Scientist: The target is the porin-like protein NicP from Pseudomonadaceae: MQIQKFGRAGECTWQARYSYDFAKVGVPALTAGLVYLRGDNIDTVGANGRENGSGRSEWERDFIVGYVVPDGPLKNLGFMWKNAAWRNDIPGQRDQDENRLILSYSIPLL

The starting design is an 88-residue minibinder: SLYLHIHIVISFPSHGSTIIIQLIIIITAENGKYILVGVIAAKIDPNGDLKISSAYAVRYDDDEEDAEEEAEELAEELAEEALEELDQ

Here is the predicted structure of the unmutated complex.
Amino acid sequence: MQIQKFGRAGECTWQARYSYDFAKVGVPALTAGLVYLRGDNIDTVGANGRENGSGRSEWERDFIVGYVVPDGPLKNLGFMWKNAAWRNDIPGQRDQDENRLILSYSIPLL
Amino acid sequence: SLYLHIHIVISFPSHGSTIIIQLIIIITAENGKYILVGVIAAKIDPNGDLKISSAYAVRYDDDEEDAEEEAEELAEELAEEALEELDQ
Repeated sequence: MQIQKFGRAGECTWQARYSYDFAKVGVPALTAGLVYLRGDNIDTVGANGRENGSGRSEWERDFIVGYVVPDGPLKNLGFMWKNAAWRNDIPGQRDQDENRLILSYSIPLL
Repeated sequence: SLYLHIHIVISFPSHGSTIIIQLIIIITAENGKYILVGVIAAKIDPNGDLKISSAYAVRYDDDEEDAEEEAEELAEELAEEALEELDQ
């Protein structure tokens, strides 16, 4: 879950995850993933401190593509693109989307 | 053994002008781990002006098994701080 934690008061959450390693079709070190999260039974309060919503819901779809350099001087250098869409009917919340470009590398020093 | 782990994360919405750049460095030493996080946030405001903010933290933990998860949480906290400063 990229944008939201799905841990609101009273929230009941489920998720589905799928990933694919493209080594199976001849593109080693490439992976793709899809995550869907849905939460229901959300109760909220407004700025005046009174309840302004009950039984509200949210969902998020996360798309992940990763590549790790398999050989050569930059072996294990990781690249990742994550794209998320978050949608909700919670009062006072706006829909969001986000892209993350991630570079990762580990260096043993001694 | 001593290990250096580096993560650079660039985050942006599909629409809009706000960009967040995070640098995460984890140094694993025999006595524990050092977590260094720097965050820069930038946007173009409605007048066309560039706004930039930043936040930084250094943390040491002598018994942290999930330093990468802790570093990600710290980076999220710093990003929220940098975004709040950006809107002032």

Where do they meet?

Colleague: The binder's first strand lies alongside a target strand, with binder Leu2, Leu4, Ile6, Ile8, Ile10 and Phe12 making backbone hydrogen bonds to target Leu109, Ile107, Tyr105, Leu103, Leu101 and Asn99, respectively. Every structure and binding effect here is a computed guess, presumably reasonable, but not a measurement.

Scientist: Call the best design so far the template. Is the interaction likely to be reinforced by Leu4→Lys?

Colleague: Binder Leu4 rests against target Ile107 and Leu109. Binding is predicted to stay about as it is, so the template stands. The mutant docks differently, with no lasting contact from Lys4, so this says little about whether lysine suits the original site.

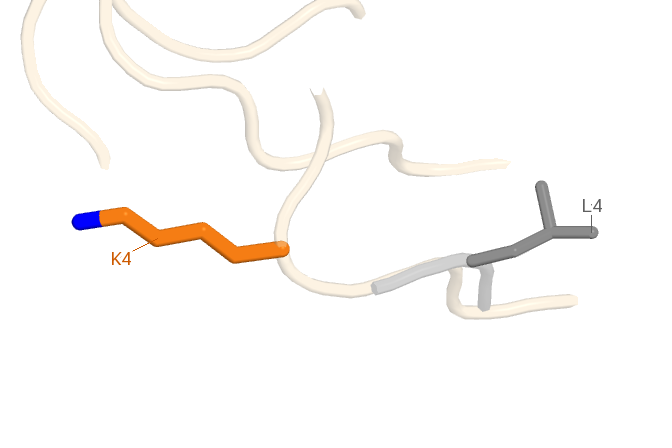
Leu4→Lys, with the old binder laid onto the new pose, the old side chain gray and the new orange; target residues, otherwise blue, are too distant to draw. These views use one predicted model apiece and draw its polar contacts as dashes; the text goes by what most predictions agree on, which may be fewer bonds.

Scientist: Is the Phe12→Tyr mutant worth synthesizing for tighter binding?

Colleague: Binder Phe12 leans on target Asn99 and Leu101. No, it is predicted to bind worse. No reliable pose emerges; perhaps the added hydroxyl is hard to accommodate beside the target's leucine.

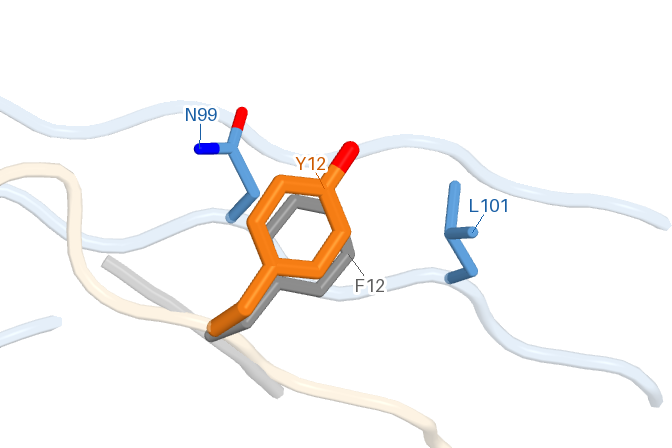
Phe12→Tyr, laid onto the earlier pose, with target Asn99 and Leu101.

Scientist: Explain what Ile10→Met does to binding.

Colleague: Binder Ile10 pairs with target Leu101 through the backbone. The replacement impairs predicted binding and leaves the docking uncertain. Methionine is flexible and lacks isoleucine's β-branch, so it may support the strand less well.

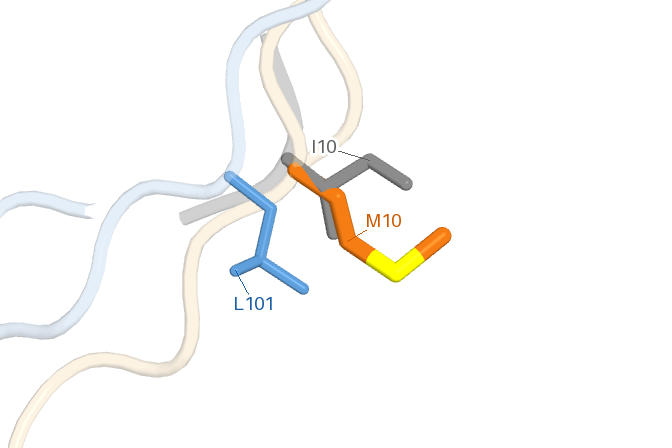
Ile10→Met, laid onto the earlier pose, with target Leu101.

Scientist: Give a verdict on Ile8→Trp, Ile10→Phe and Glu76→Asp together: tighter, looser or the same?

Colleague: Binder Ile8 lies against target Leu103, Ile10 pairs with target Leu101, and Glu76, in the binder's helix, grazes target Lys5. About the same, by prediction, so none is kept. Trp8 retains its backbone bond but loses the packing, Phe10 gains packing against target Leu101, and Asp76 forms a salt bridge with target Arg100. Binder Ser11 also meets that arginine, while binder Ser14 switches from target Asn99 to Asp97 and Phe12 stops resting on that asparagine. Gains and losses may cancel.

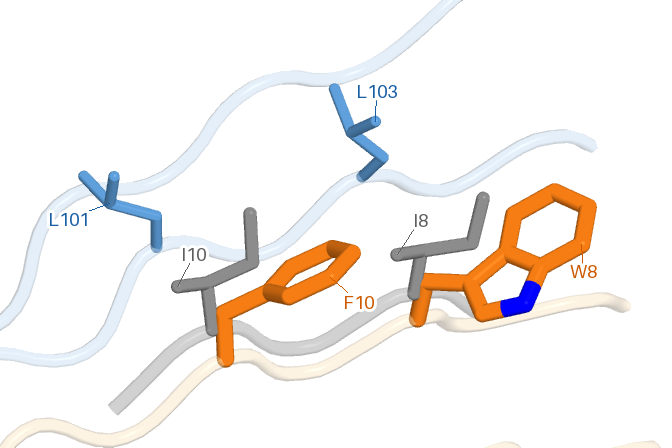
Ile8→Trp and Ile10→Phe with target Leu101 and Leu103.

Scientist: Before I put Val9→Ala on the order sheet, does it hurt binding?

Colleague: Binder Val9, on the strand's other face, sits against target Arg100 and Ile102. Yes, predicted binding suffers, and the mutant cannot be placed confidently. Alanine probably covers too little of those side chains, and it favors strands less than valine does.

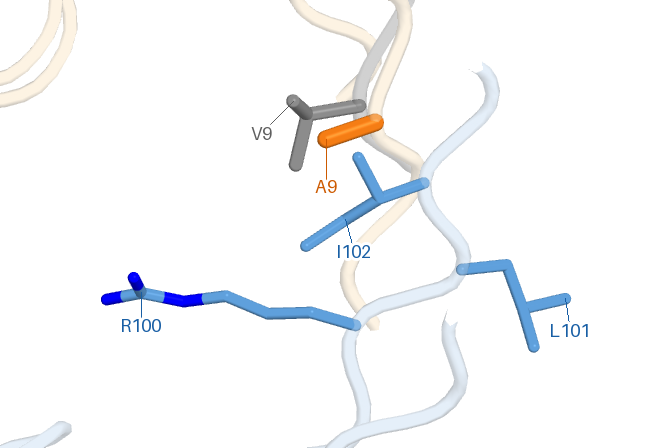
Val9→Ala, laid onto the earlier pose, with target Arg100, Leu101 and Ile102.

Scientist: Are His7→Gln, Ser11→His and Leu83→Glu together likely to reinforce the interaction?

Colleague: Binder His7 hydrogen-bonds to target Ser104, Ser11 brushes target Glu98, Asn99 and Arg100, and Leu83 in the binder's helix makes no stable contact. No, they are predicted to undermine it. There is no dependable pose, and the blame cannot be assigned to any one replacement.

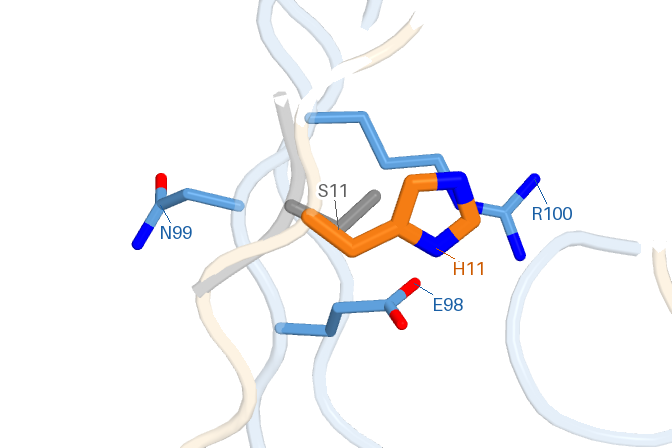
Ser11→His with target Glu98, Asn99 and Arg100.

Scientist: Would Ile8→Val be worth making for a tighter binder?

Colleague: Binder Ile8 meets target Leu103 with both backbone and side chain. Probably not; predicted binding looks unchanged, and the template stays. Valine keeps only the backbone bond, suggesting that the packing here adds little.

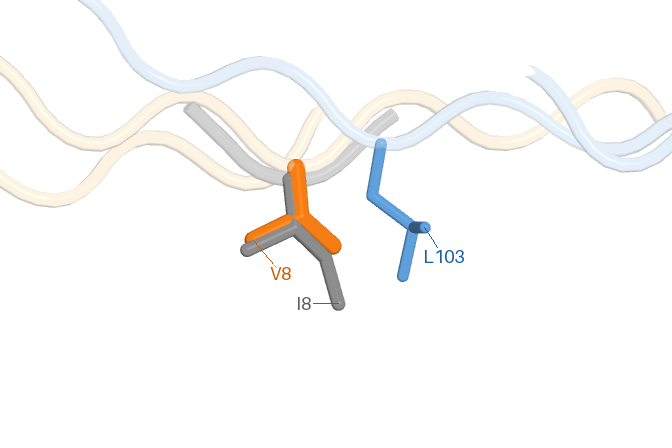
Ile8→Val with target Leu103.

Scientist: What does Ser17→Gly do to binding?

Colleague: Binder Ser17 sits in the loop after the first strand, without lasting target contact. The replacement enhances predicted binding, and this mutant becomes the template. Gly17 makes no lasting contact either, so contacts don't explain the gain. Glycine might let the loop turn more comfortably.

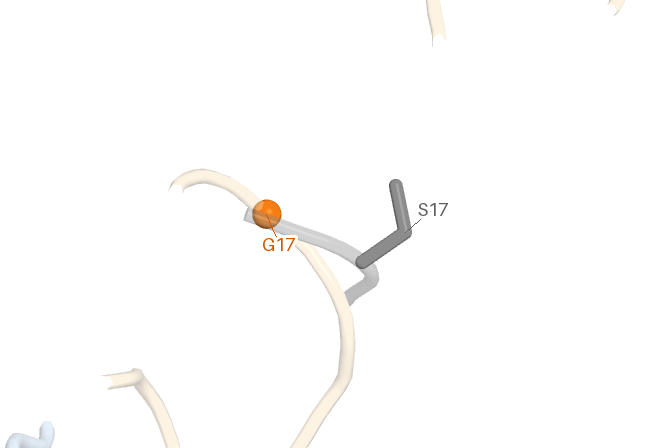
Ser17→Gly, with no target residue close enough to draw.

Scientist: Tighter, looser or the same with Pro13→Asp?

Colleague: Pro13, in that same binder loop, skims target Asp97, Glu98 and Asn99. Far looser, in the prediction, with no trustworthy pose. Aspartate would bring negative charge toward two acidic target residues, and losing proline's rigidity may add to the cost.

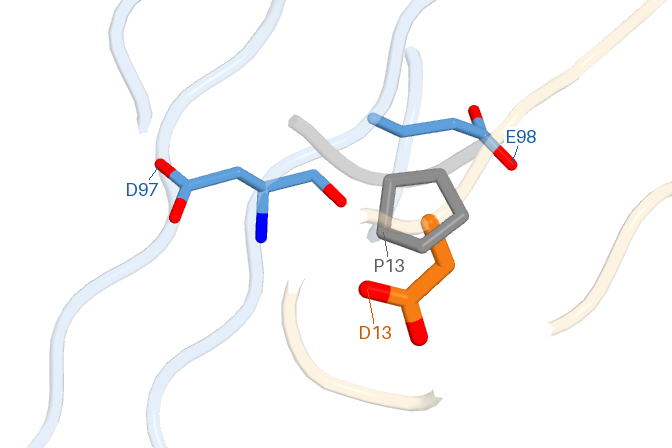
Pro13→Asp, laid onto the earlier pose, with target Asp97 and Glu98.

Scientist: Before I order Ile6→Asn, does it hurt binding?

Colleague: Binder Ile6 pairs with the backbone of target Tyr105. Yes, binding is expected to suffer. The binder docks differently, and Asn6 has no consistent partner on the target. Asparagine is a poor strand former, which may unsettle the pairing.

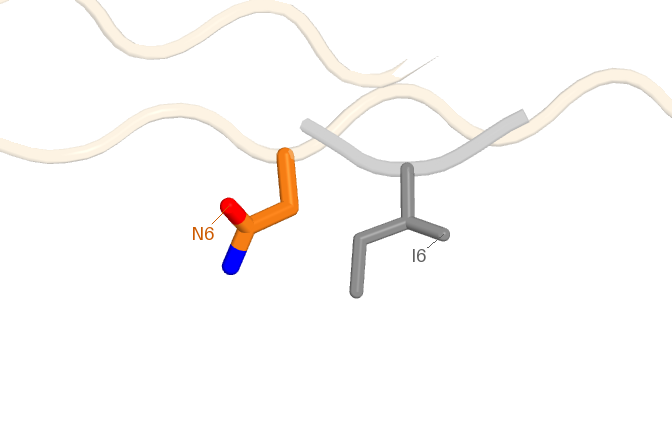
Ile6→Asn, with the old binder laid onto the new pose and no target residue near enough to draw.

Scientist: Is the interaction likely to be reinforced by combining Ser14→Asn, Gly38→Leu and Ala57→Arg?

Colleague: Binder loop residue Ser14 hydrogen-bonds to target Asn99, while Gly38 and Ala57, in the binder's third and fourth strands, have no persistent target contact. Yes, it is predicted to be reinforced, and all three enter the template. Asn14 settles against target Asp97, hydrogen-bonding to its backbone and side chain. That may secure the end of the paired strands, but Leu38 and Arg57, though still not engaging the target, could contribute through the fold.

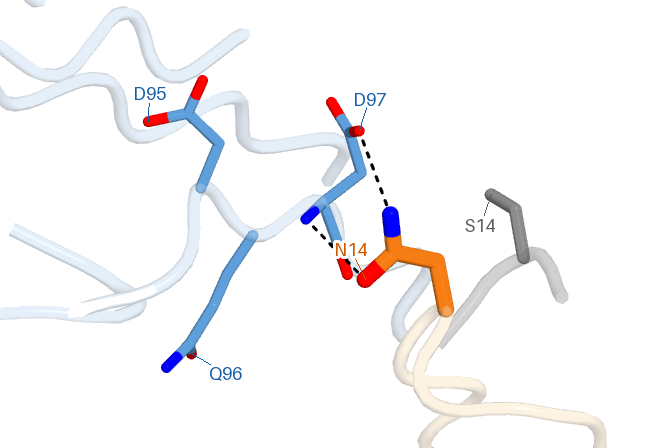
Ser14→Asn, with the old binder laid onto the new pose, beside target Asp95, Gln96 and Asp97.

Scientist: Is Ile10→Thr worth synthesizing if I want tighter binding?

Colleague: Binder Ile10 holds target Leu101 by its backbone. Probably not; computed binding looks unchanged, so isoleucine stays. Thr10 keeps that bond. Threonine, isoleucine and the phenylalanine in the earlier combination all favor strands, which may be why they fare better than methionine.

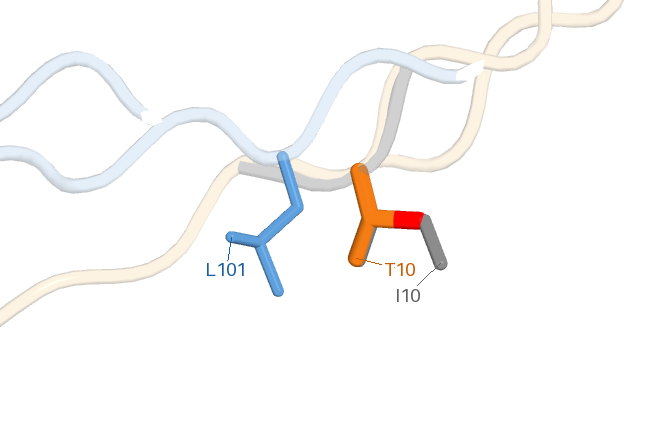
Ile10→Thr with target Leu101.

Scientist: Explain the effect of Ile8→Ala.

Colleague: Binder Ile8 still rests on target Leu103. The replacement leaves predicted binding about unchanged and isn't kept. Ala8 loses the packing but preserves the backbone bond, as valine and tryptophan do, so side-chain size seems to matter little here.

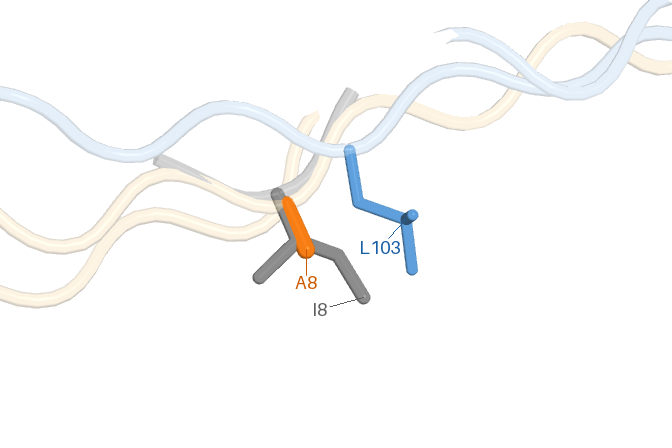
Ile8→Ala with target Leu103.

Scientist: What is the verdict on Ser11→Glu?

Colleague: In the current template, binder Ser11 lies against target Glu98. Looser, as modelled. Glu11 packs against target Arg100 and forms a salt bridge with it, but also sits close to the negative Glu98. That repulsion plausibly outweighs the new attraction.

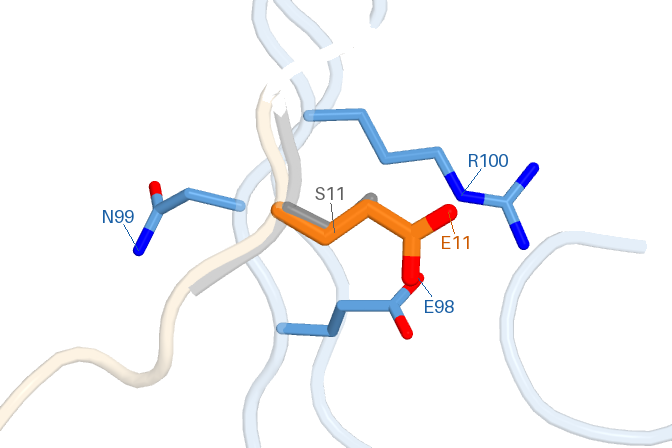
Ser11→Glu with target Glu98, Asn99 and Arg100.

Scientist: Before Leu4→Tyr goes on the order sheet, does it hurt binding?

Colleague: Binder Leu4 nestles against target Ile107 and Leu109. Yes, predicted binding suffers badly, and no convincing pose remains. The rigid ring may fit poorly there. Lysine is flexible and comes out level in another pose, though the contacts don't show why tyrosine finds no such alternative.

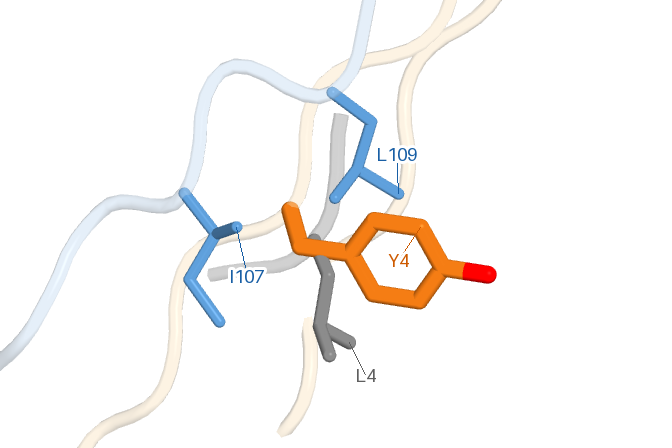
Leu4→Tyr with target Ile107 and Leu109.

Scientist: Is Leu2→Lys likely to reinforce the interaction?

Colleague: Binder Leu2 covers target Leu109 and Leu110. No, it is predicted to undermine it severely. Lys2 keeps the backbone bond and packing with Leu109 but loses Leu110. Elsewhere, binder His5 loses packing against target Ser106, binder Ser11 trades packing for a hydrogen bond to target Glu98, and binder Pro13 and Gly16 gain contacts with target Glu98 and Asp95, respectively. Those gains apparently cannot offset placing a charge beside two hydrophobic leucines.

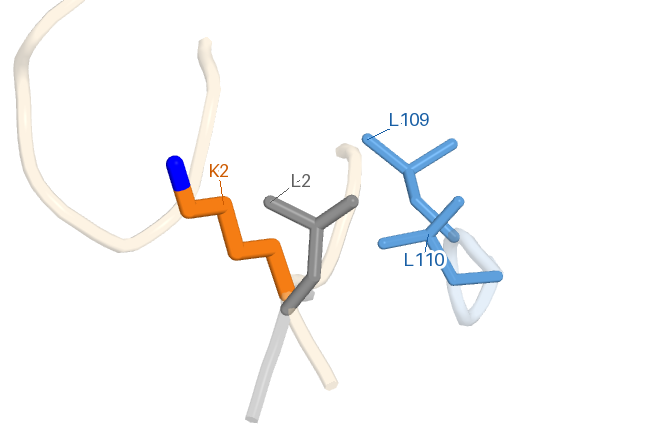
Leu2→Lys with target Leu109 and Leu110.

Scientist: Does Phe12→Ser merit synthesis if tighter binding is the goal?

Colleague: Binder Phe12 spans target Asn99 and Leu101. No, it is expected to bind worse. Ser12 keeps the backbone bond but loses both packing contacts, and binder His15 takes over from Asn14 in resting against target Asp97. Taken with the tyrosine result, this suggests the site prefers a large, wholly nonpolar side chain.

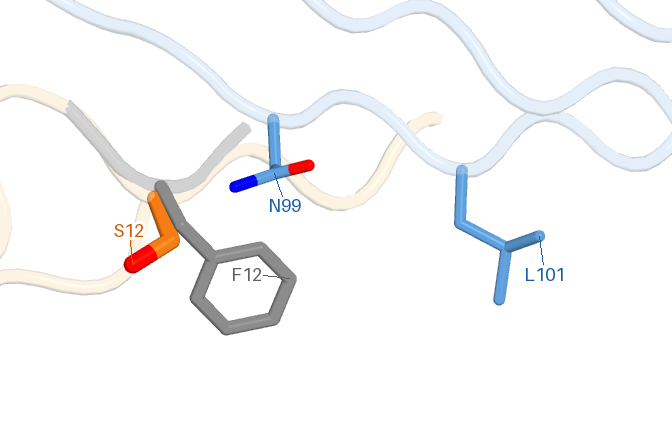
Phe12→Ser with target Asn99 and Leu101.

Scientist: Explain what Val58→Glu does to binding.

Colleague: Val58, in the binder's fourth strand, has no sustained contact with the target. The replacement enhances predicted binding and joins the template. Glu58 has none either, so contacts leave this unexplained; an effect on the binder's fold or overall charge is possible.

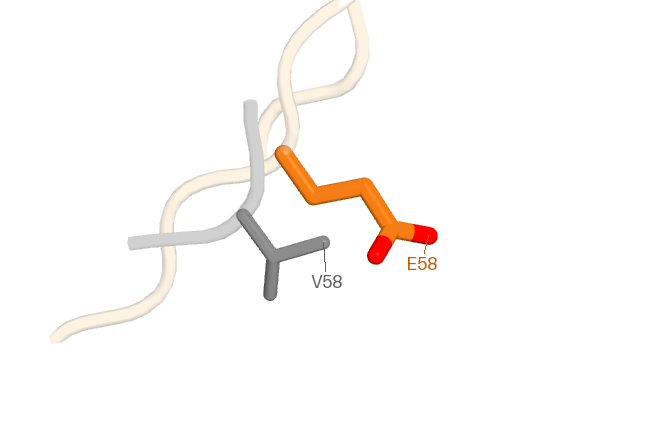
Val58→Glu, with the old binder laid onto the new pose and no target residue within drawing range.

Scientist: Which design is best overall?

Colleague: The one carrying Ser14→Asn, Ser17→Gly, Gly38→Leu, Ala57→Arg and Val58→Glu: SLYLHIHIVISFPNHGGTIIIQLIIIITAENGKYILVLVIAAKIDPNGDLKISSAYRERYDDDEEDAEEEAEELAEELAEEALEELDQ

It is predicted to bind far better than the start, with a confidently modelled interface. The first strand's sequence is unchanged. Binder Asn14 hydrogen-bonds to target Asp97 and Asn99, and binder Glu76 forms a salt bridge with target Lys5.

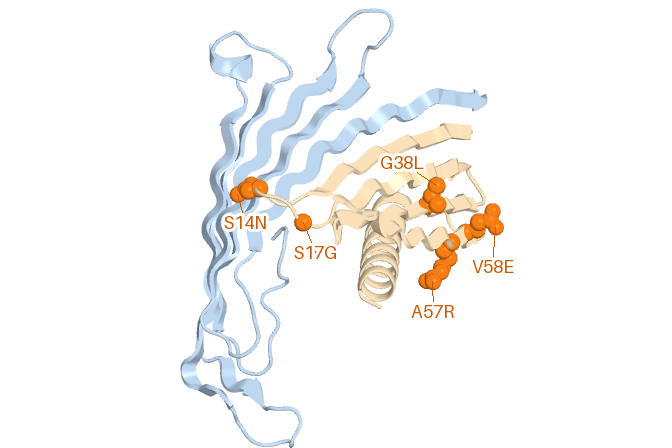
The whole final complex, with the target pale blue, the binder pale orange and side chains that differ from the start as orange spheres.

Scientist: So what does this target want from a binder?

Colleague: The predictions favor a strand that pairs, backbone to backbone, with target Asn99 through Leu109. On the binder, they favor nonpolar anchors at both ends, Leu2 and Phe12, with Val9 against target Arg100 and Ile102. Leucine suits binder position 4 in this pose, positions 6 and 10 seem to need good strand formers, and position 8 is permissive. In the binder's loop they favor Pro13 and Gly17, plus Asn14, whose support comes only in company with Leu38 and Arg57. Gly17 and Glu58 suggest that positions outside the interface also deserve attention.

They argue against acidic residues at binder positions 11 and 13, near target Asp97 and Glu98, even where a salt bridge is available. They also disfavor lysine at binder position 2, tyrosine at 4 or 12, asparagine at 6, methionine at 10, and shrinking Val9 or Phe12.